The target is a glutaredoxin family protein from Ktedonobacteria: MSDKVTFYTKAGCHLCDDARDMLDDIAAQKSFELTEIDIRKDLTLFEQYRYRIPVVVLNETIVAEGRIDYSDLANAFHI

The starting design is an 80-residue minibinder: SREERREALRQLNVIKREARRIVAEIKRKGASPEKLEKARRILKLILEAEKGAHKFDSPKEFIQNVKDAFRLLKKVAAAQ

Computed backbone of the complex, before any changes:
């Protein structure tokens, strides 16, 4: 069973770009399925996440959001 | 910078005015309750945007977030 990651983001979000780079680095070390969701596609998602992106959900648990520190994110993946 | 922040606030005020006009027009045209509710939800996001300004790294990112909300409002206005 592989880990499932949902990544709430949008284009033009610098913190989101940083988080995506971190996820790419983690993916080189540990396998997971990635679903990337642009919050601008849905009003409910935009309302919920517009101040919180990037939001990283690992196996249905939010493990990181906003100004994400790599070591915290890596710890959530047990690396 | 102070200049970037002033420009962002200027743009925000323009967007607030235009958003109010769009929602007023939606209401005047007798739109469905669902359409009007969506429009009002988005207007609230725009009108309250300054409360969240400090959650962005820069005034540029802040105003882009407001513009995203405004784009959504225009899509709601154009929908049937």
């Amino acid at each position: 069973m592989s880990d499932k990651v949902t990544f709430y983001t949008k284009a033009g979000c610098h913190l989101c770009d940083d988080a995506r780079d971190m996820l790419d680095d983690i993916a080189a070390q540990k396998s997971f399925e990635l679903t990337e969701i642009d919050i601008r596609k849905d009003l409910t998602l935009f309302e919920q996440y517009r101040y919180r992106i990037p939001v990283v959900v690992l196996n249905e648990t939010i493990v990181a959001e906003g100004r994400i520190d790599y070591s915290d994110l890596a710890n959530a993946f047990h690396i | 910078s102070r200049e970037e922040r002033r420009e962002a606030l200027r743009q925000l005020n323009v967007i607030k005015r235009e958003a109010r006009r769009i929602v007023a027009e939606i209401k005047r045209k007798g739109a469905s309750p669902e359409k009007l509710e969506k429009a009002r939800r988005i207007l609230k996001l725009i009108l309250e945007a300054e409360k969240g300004a400090h959650k962005f790294d820069s005034p540029k990112e802040f105003i882009q977030n407001v513009k995203d909300a405004f784009r959504l409002l225009k899509k709601v206005a154009a929908a049937q």

The site on the target includes a helical stretch where Leu43, Phe46 and Tyr51 lie among the charged Arg40, Glu47 and Arg50, along with loops carrying Lys10, His14 and Arg67. The binder faces it with helices 2 and 3 and the loop between them. All structures and effects on binding here are computed estimates, untested by experiment. Each step makes one replacement in the reference, the best design so far.

Problem: Binder Leu45, in helix 2, rests against target Phe46, Glu47 and Arg50. Should Leu45 to Met go into affinity maturation?

Solution: Yes; it is predicted to boost binding greatly, and this design becomes the reference. Met45 touches the same residues, while binder Asp57 and Glu61 gain hydrogen bonds to target His14, with Asp57 also packing against it. The longer, flexible side chain may let the binder settle closer to that loop.

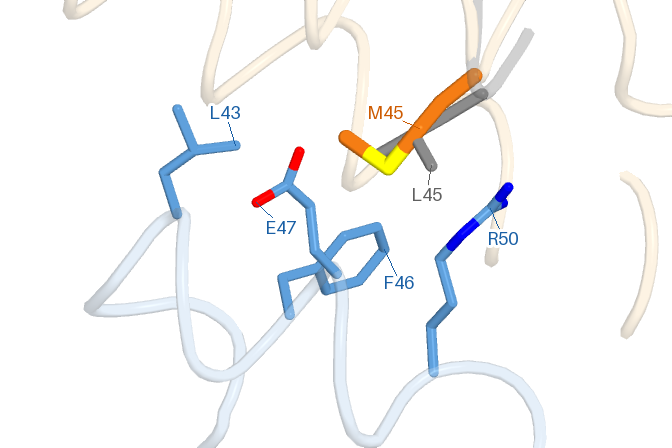
Leu45 to Met beside target Leu43, Phe46, Glu47 and Arg50, with the old side chain gray, the new one orange and target residues blue. Dashes in these pictures mark polar contacts in a single prediction; the description keeps to bonds found in a majority of the models.

Problem: Binder Glu61, in helix 3, lies against target His14 and hydrogen-bonds to its backbone and side chain. Does Glu61 to Thr strengthen the binder's hold?

Solution: No, predicted binding gets much weaker. Thr61 makes no lasting contact, and binder Asp57 also loses His14. Threonine is probably too short to reach, and new hydrogen bonds from binder Arg41 to target Thr44 and binder Asn65 to target Arg50 do not appear to compensate.

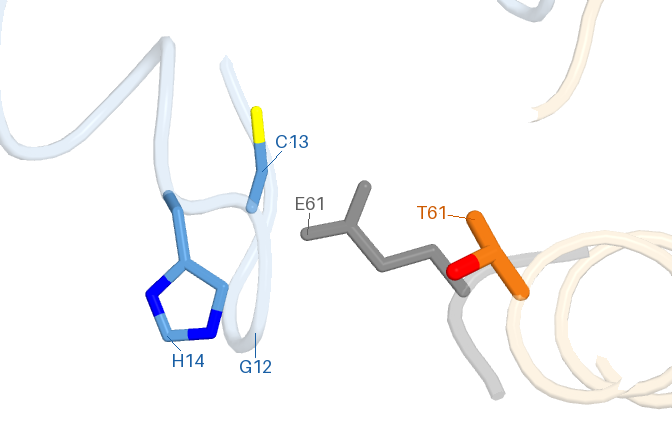
Glu61 to Thr beside target Gly12, Cys13 and His14.

Problem: Binder Leu72, in helix 3, sits against target Phe46. Is Leu72 to Tyr expected to improve, impair or maintain binding?

Solution: It is expected to impair binding severely. The complex can no longer be modeled reliably, so the new contacts are unknown. The bulky ring may not fit beside Phe46.

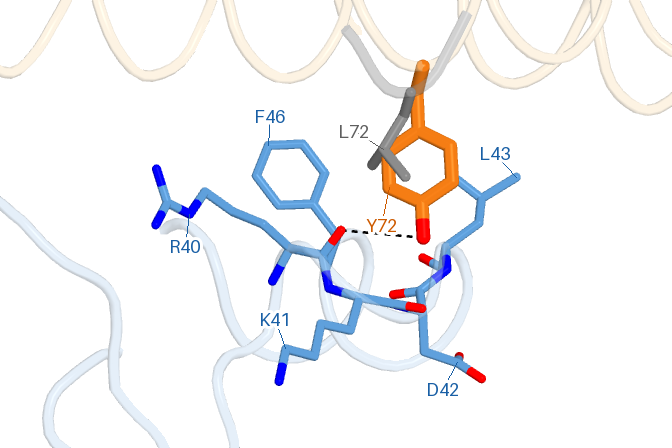
Leu72 to Tyr beside target Arg40, Lys41, Asp42, Leu43 and Phe46.

Problem: Binder Arg41, in helix 2, leans on target Leu43 and forms a salt bridge with target Glu47. Should Arg41 to Lys be carried forward?

Solution: No; it is predicted to undermine binding badly. Lys41 keeps the salt bridge but loses Leu43, and binder Arg71 comes near target Arg40, another positive charge. Arginine's broader end seems to supply packing that charge alone cannot replace.

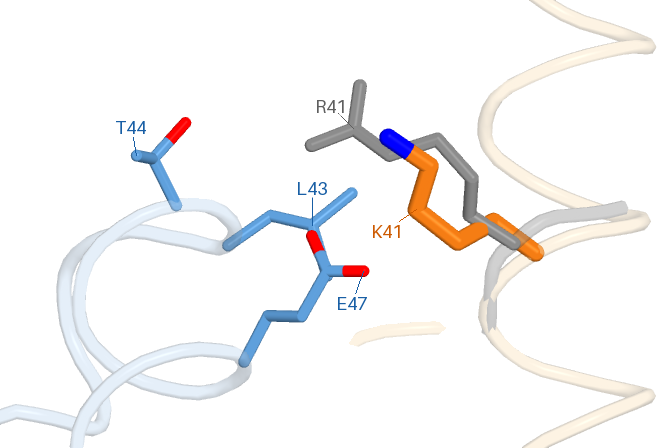
Arg41 to Lys beside target Leu43, Thr44 and Glu47.

Problem: Binder Glu61 both packs against and hydrogen-bonds to target His14. Does Glu61 to Phe tighten the binder's grip?

Solution: No, computed binding falls sharply. Phe61 still lies against His14 but cannot form the hydrogen bonds, which probably explains the loss. Binder Asp57 stops packing there too, though binder Asn65 gains a hydrogen bond to target Arg50.

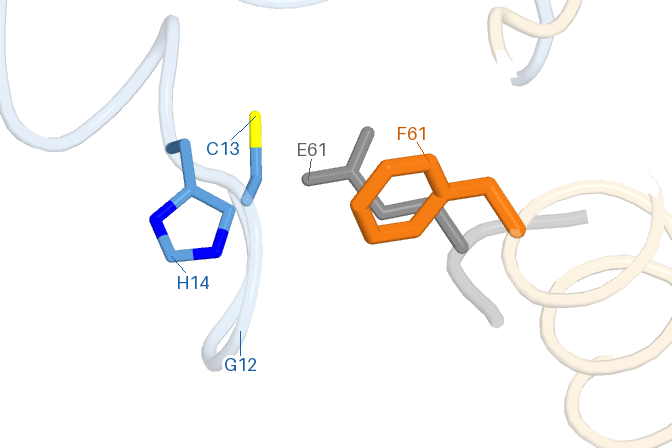
Glu61 to Phe beside target Gly12, Cys13 and His14.

Problem: Binder Lys75, in helix 3, only grazes target Lys41. Would Lys75 to Arg improve, impair or maintain binding?

Solution: It is predicted to maintain binding, so the reference keeps lysine. Arg75 hydrogen-bonds to the backbone of target Arg40, but a bond at the rim may gain little over one with water.

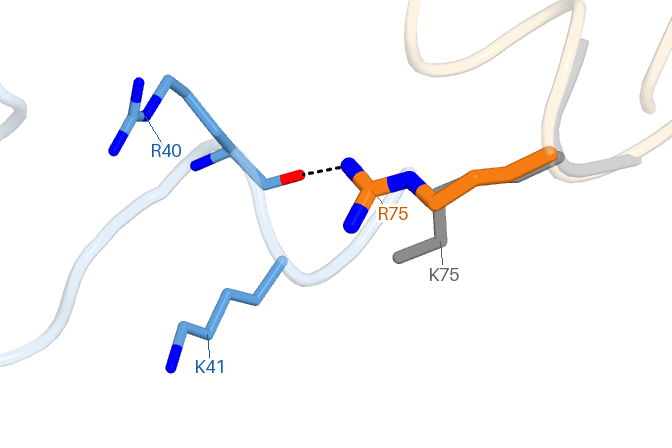
Lys75 to Arg beside target Arg40 and Lys41.

Problem: Binder Phe56, in the loop, rests on target Tyr51. Does Phe56 to Tyr belong in affinity maturation?

Solution: No; modeled binding suffers greatly. Tyr56 still meets Tyr51, but binder Asp57 loses its contacts with target His14, and binder Glu61 loses a hydrogen bond there. Accommodating the added hydroxyl may shift the binder's loop.

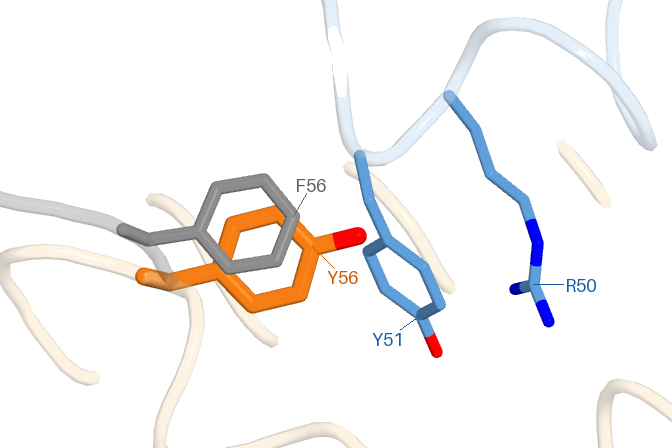
Phe56 to Tyr beside target Arg50 and Tyr51.

Problem: Binder Glu61 hydrogen-bonds to target His14. Does Glu61 to Tyr strengthen the hold on the target?

Solution: No, predicted binding gets weaker. Tyr61 merely brushes target Gly12 and His14, and binder Asp57 no longer packs against His14. The rigid ring probably cannot put its hydroxyl where the carboxylate sits.

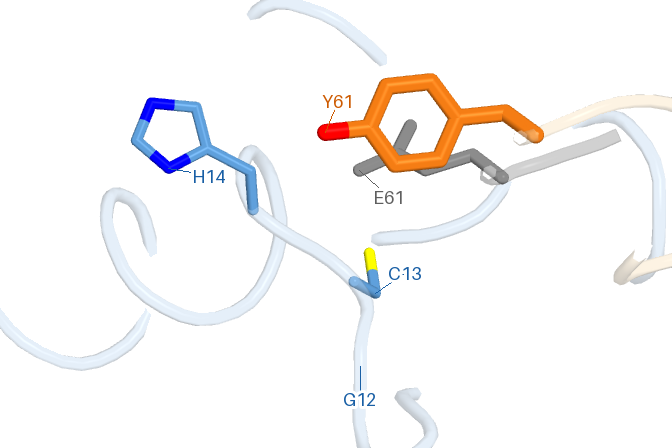
Glu61 to Tyr beside target Gly12, Cys13 and His14.

Problem: Binder Met45 lies across target Phe46, Glu47 and Arg50. Is Met45 to Thr likely to improve, impair or maintain binding?

Solution: It is predicted to impair binding heavily, and no dependable bound arrangement emerges. Short, branched and partly polar, threonine probably leaves this patch poorly covered.

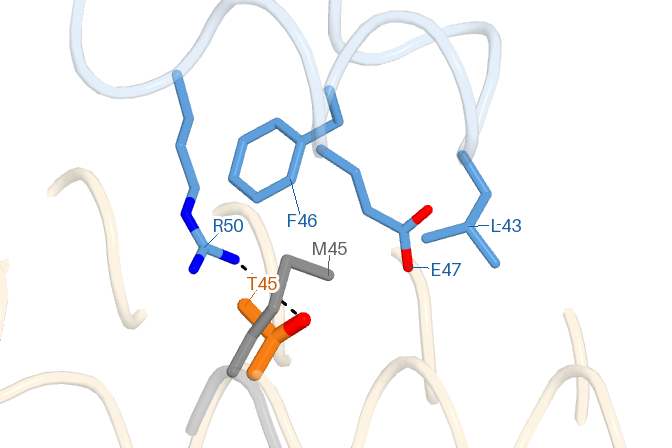
Met45 to Thr beside target Leu43, Phe46, Glu47 and Arg50.

Problem: Binder Leu72 makes a hydrophobic contact with target Phe46. Should Leu72 to Ile go into affinity maturation?

Solution: It is optional; predicted binding is about the same, and the reference keeps leucine. Ile72 touches target Arg40 as well as Phe46, and binder Asp68 gains a salt bridge to Arg40. A nonpolar side chain of the same size seems to serve equally well, with no evident benefit from the extra contacts.

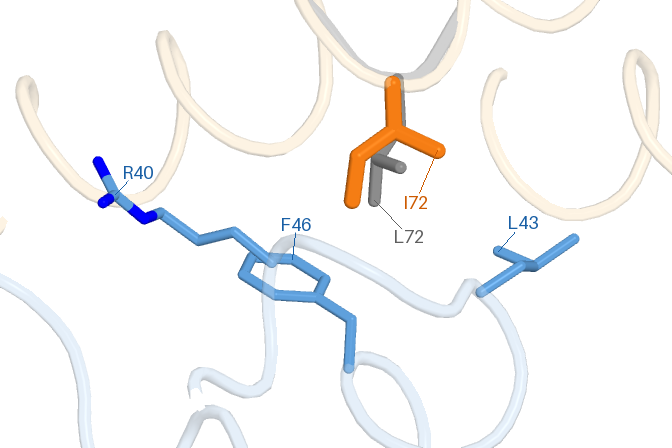
Leu72 to Ile beside target Arg40, Leu43 and Phe46.

Problem: Binder Phe56 sets its ring against target Tyr51. Does Phe56 to Thr make the binder hold more firmly?

Solution: No, computed binding is far weaker, and the binder's placement becomes uncertain. Removing the ring plausibly takes away the loop's support on Tyr51.

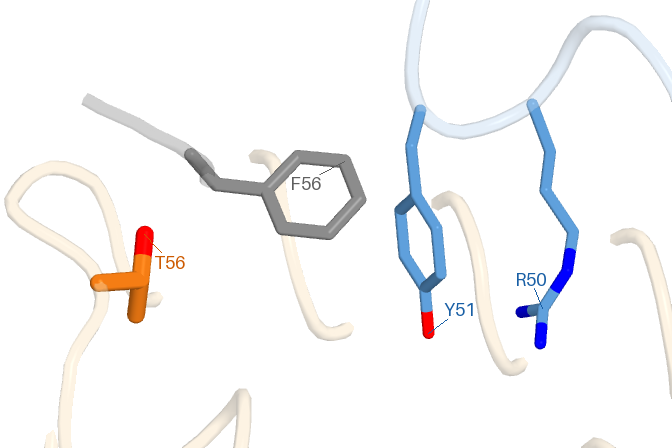
Phe56 to Thr, laid onto the reference pose, beside target Arg50 and Tyr51.

Problem: Binder Glu61 reaches the backbone and side chain of target His14. Would Glu61 to Asn improve, impair or maintain binding?

Solution: It is expected to impair binding. Asn61 finds no stable partner and binder Asp57 loses His14, although binder Asn65 gains a hydrogen bond to target Arg50. The shorter, neutral amide probably cannot span the gap.

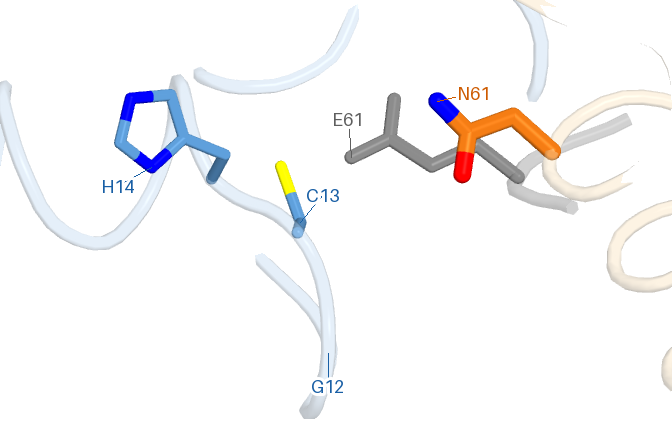
Glu61 to Asn beside target Gly12, Cys13 and His14.

Problem: Binder Glu61 links helix 3 to target His14. Should Glu61 to Ser be adopted?

Solution: No; it is predicted to weaken binding greatly. Neither Ser61 nor binder Asp57 holds His14, while binder Asn65 again bonds to target Arg50. As with threonine, a small hydroxyl side chain seems to lack the reach.

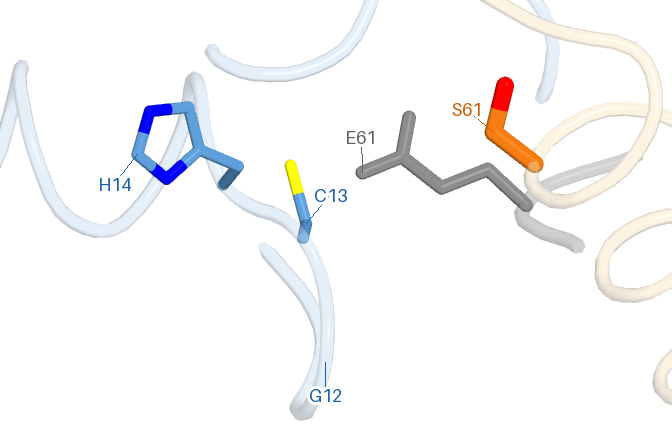
Glu61 to Ser beside target Gly12, Cys13 and His14.

Problem: Binder Leu72 covers part of target Phe46. Does Leu72 to Asp strengthen the interaction?

Solution: No, modeled binding drops steeply, with no trustworthy structure for the complex. Placing a carboxylate against a hydrophobic ring probably costs both packing and hydration.

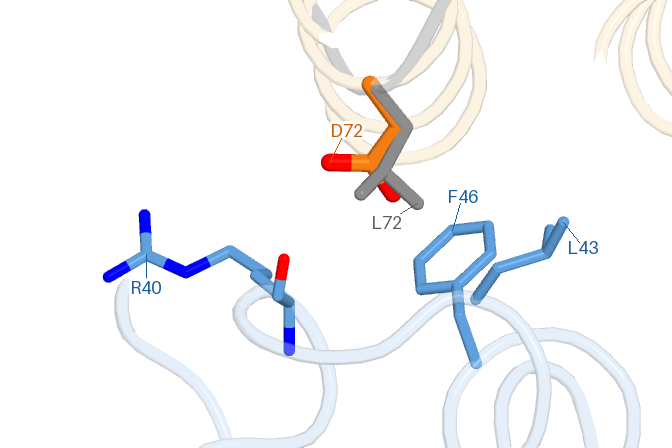
Leu72 to Asp, laid onto the reference pose, beside target Arg40, Leu43 and Phe46.

Problem: Binder Met45 nestles among target Phe46, Glu47 and Arg50. Is Met45 to Arg expected to improve, impair or maintain binding?

Solution: The prediction is a large impairment, and where the binder sits is unclear. Arginine could in principle pair with Glu47, but its charge may be poorly tolerated against Phe46 and near Arg50.

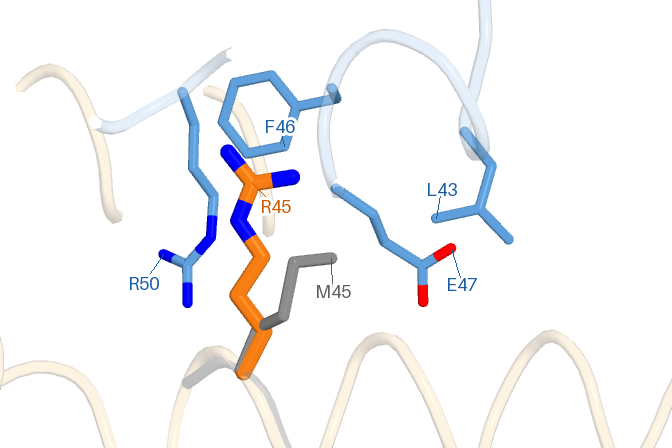
Met45 to Arg, laid onto the reference pose, beside target Leu43, Phe46, Glu47 and Arg50.

Problem: Binder Glu61 offers a carboxylate to target His14. Should Glu61 to Gln enter affinity maturation?

Solution: No; it is predicted to undermine binding. Gln61 only skims His14, and binder Asp57 loses its contacts there. Glutamine matches glutamate in length, which suggests that the carboxylate matters as well as the reach.

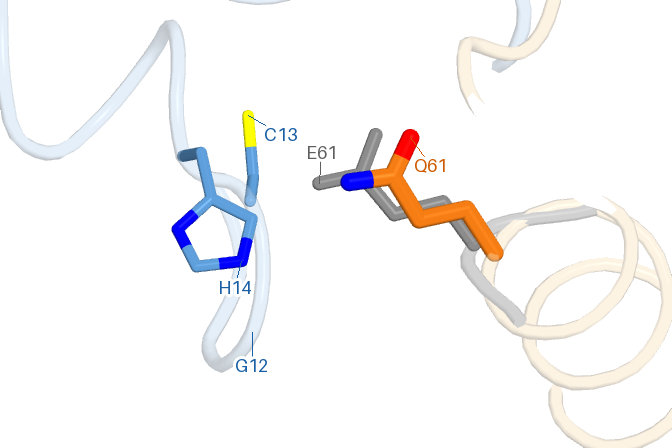
Glu61 to Gln beside target Gly12, Cys13 and His14.

Problem: Binder Ile42, in helix 2, presses against target Leu43. Does Ile42 to Ala strengthen the binder's hold?

Solution: Yes, predicted binding strengthens, and this design becomes the reference. Ala42 hardly meets Leu43, but binder Arg41 gains a hydrogen bond to target Thr44, and binder Leu72 gains contact with target Asp42. Less bulk may let the helices seat better, even though binder Ala69 leaves target Phe46 and binder Arg71 nears the like-charged target Arg40.

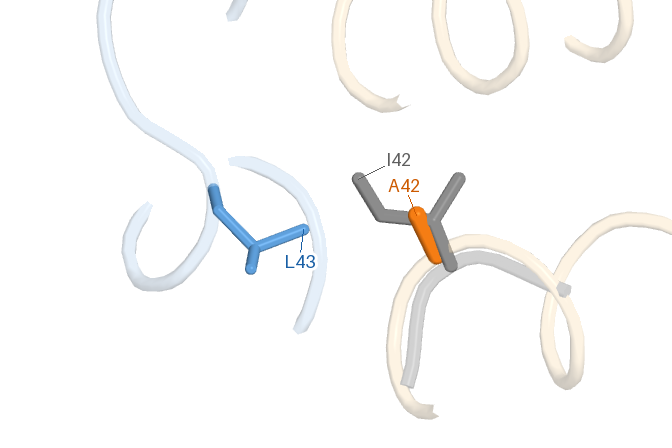
Ile42 to Ala beside target Leu43.

The best design overall carries Leu45 to Met and Ile42 to Ala, and is predicted to bind far better than the start: SREERREALRQLNVIKREARRIVAEIKRKGASPEKLEKARRALKMILEAEKGAHKFDSPKEFIQNVKDAFRLLKKVAAAQ

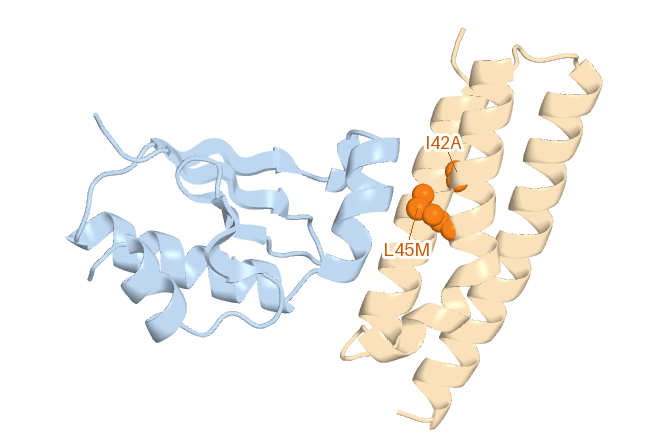
The whole final complex, with the target pale blue, the binder pale orange and the side chains that differ from the start as orange spheres.

The predictions favor a binder that covers target Phe46 with well-fitted nonpolar side chains: methionine at binder position 45, and leucine or isoleucine at 72. Near target Leu43 they favor a small alanine at 42 and arginine at 41, which combines packing with a salt bridge to target Glu47. Phenylalanine at 56 suits target Tyr51, and glutamate at 61, alongside binder Asp57, supplies hydrogen bonds to target His14. Binder position 75 accepts lysine or arginine. Salt bridges from binder Asp57 to target Arg67 and binder Asp68 to target Lys10 appear in both the starting and final models, though no step tests them.

The predictions disfavor threonine or arginine at binder position 45, tyrosine or aspartate at 72, and tyrosine or threonine at 56. They also disfavor lysine at 41 and every replacement tried at 61, even glutamine, so a side chain that looks similar is no safe substitute at either position.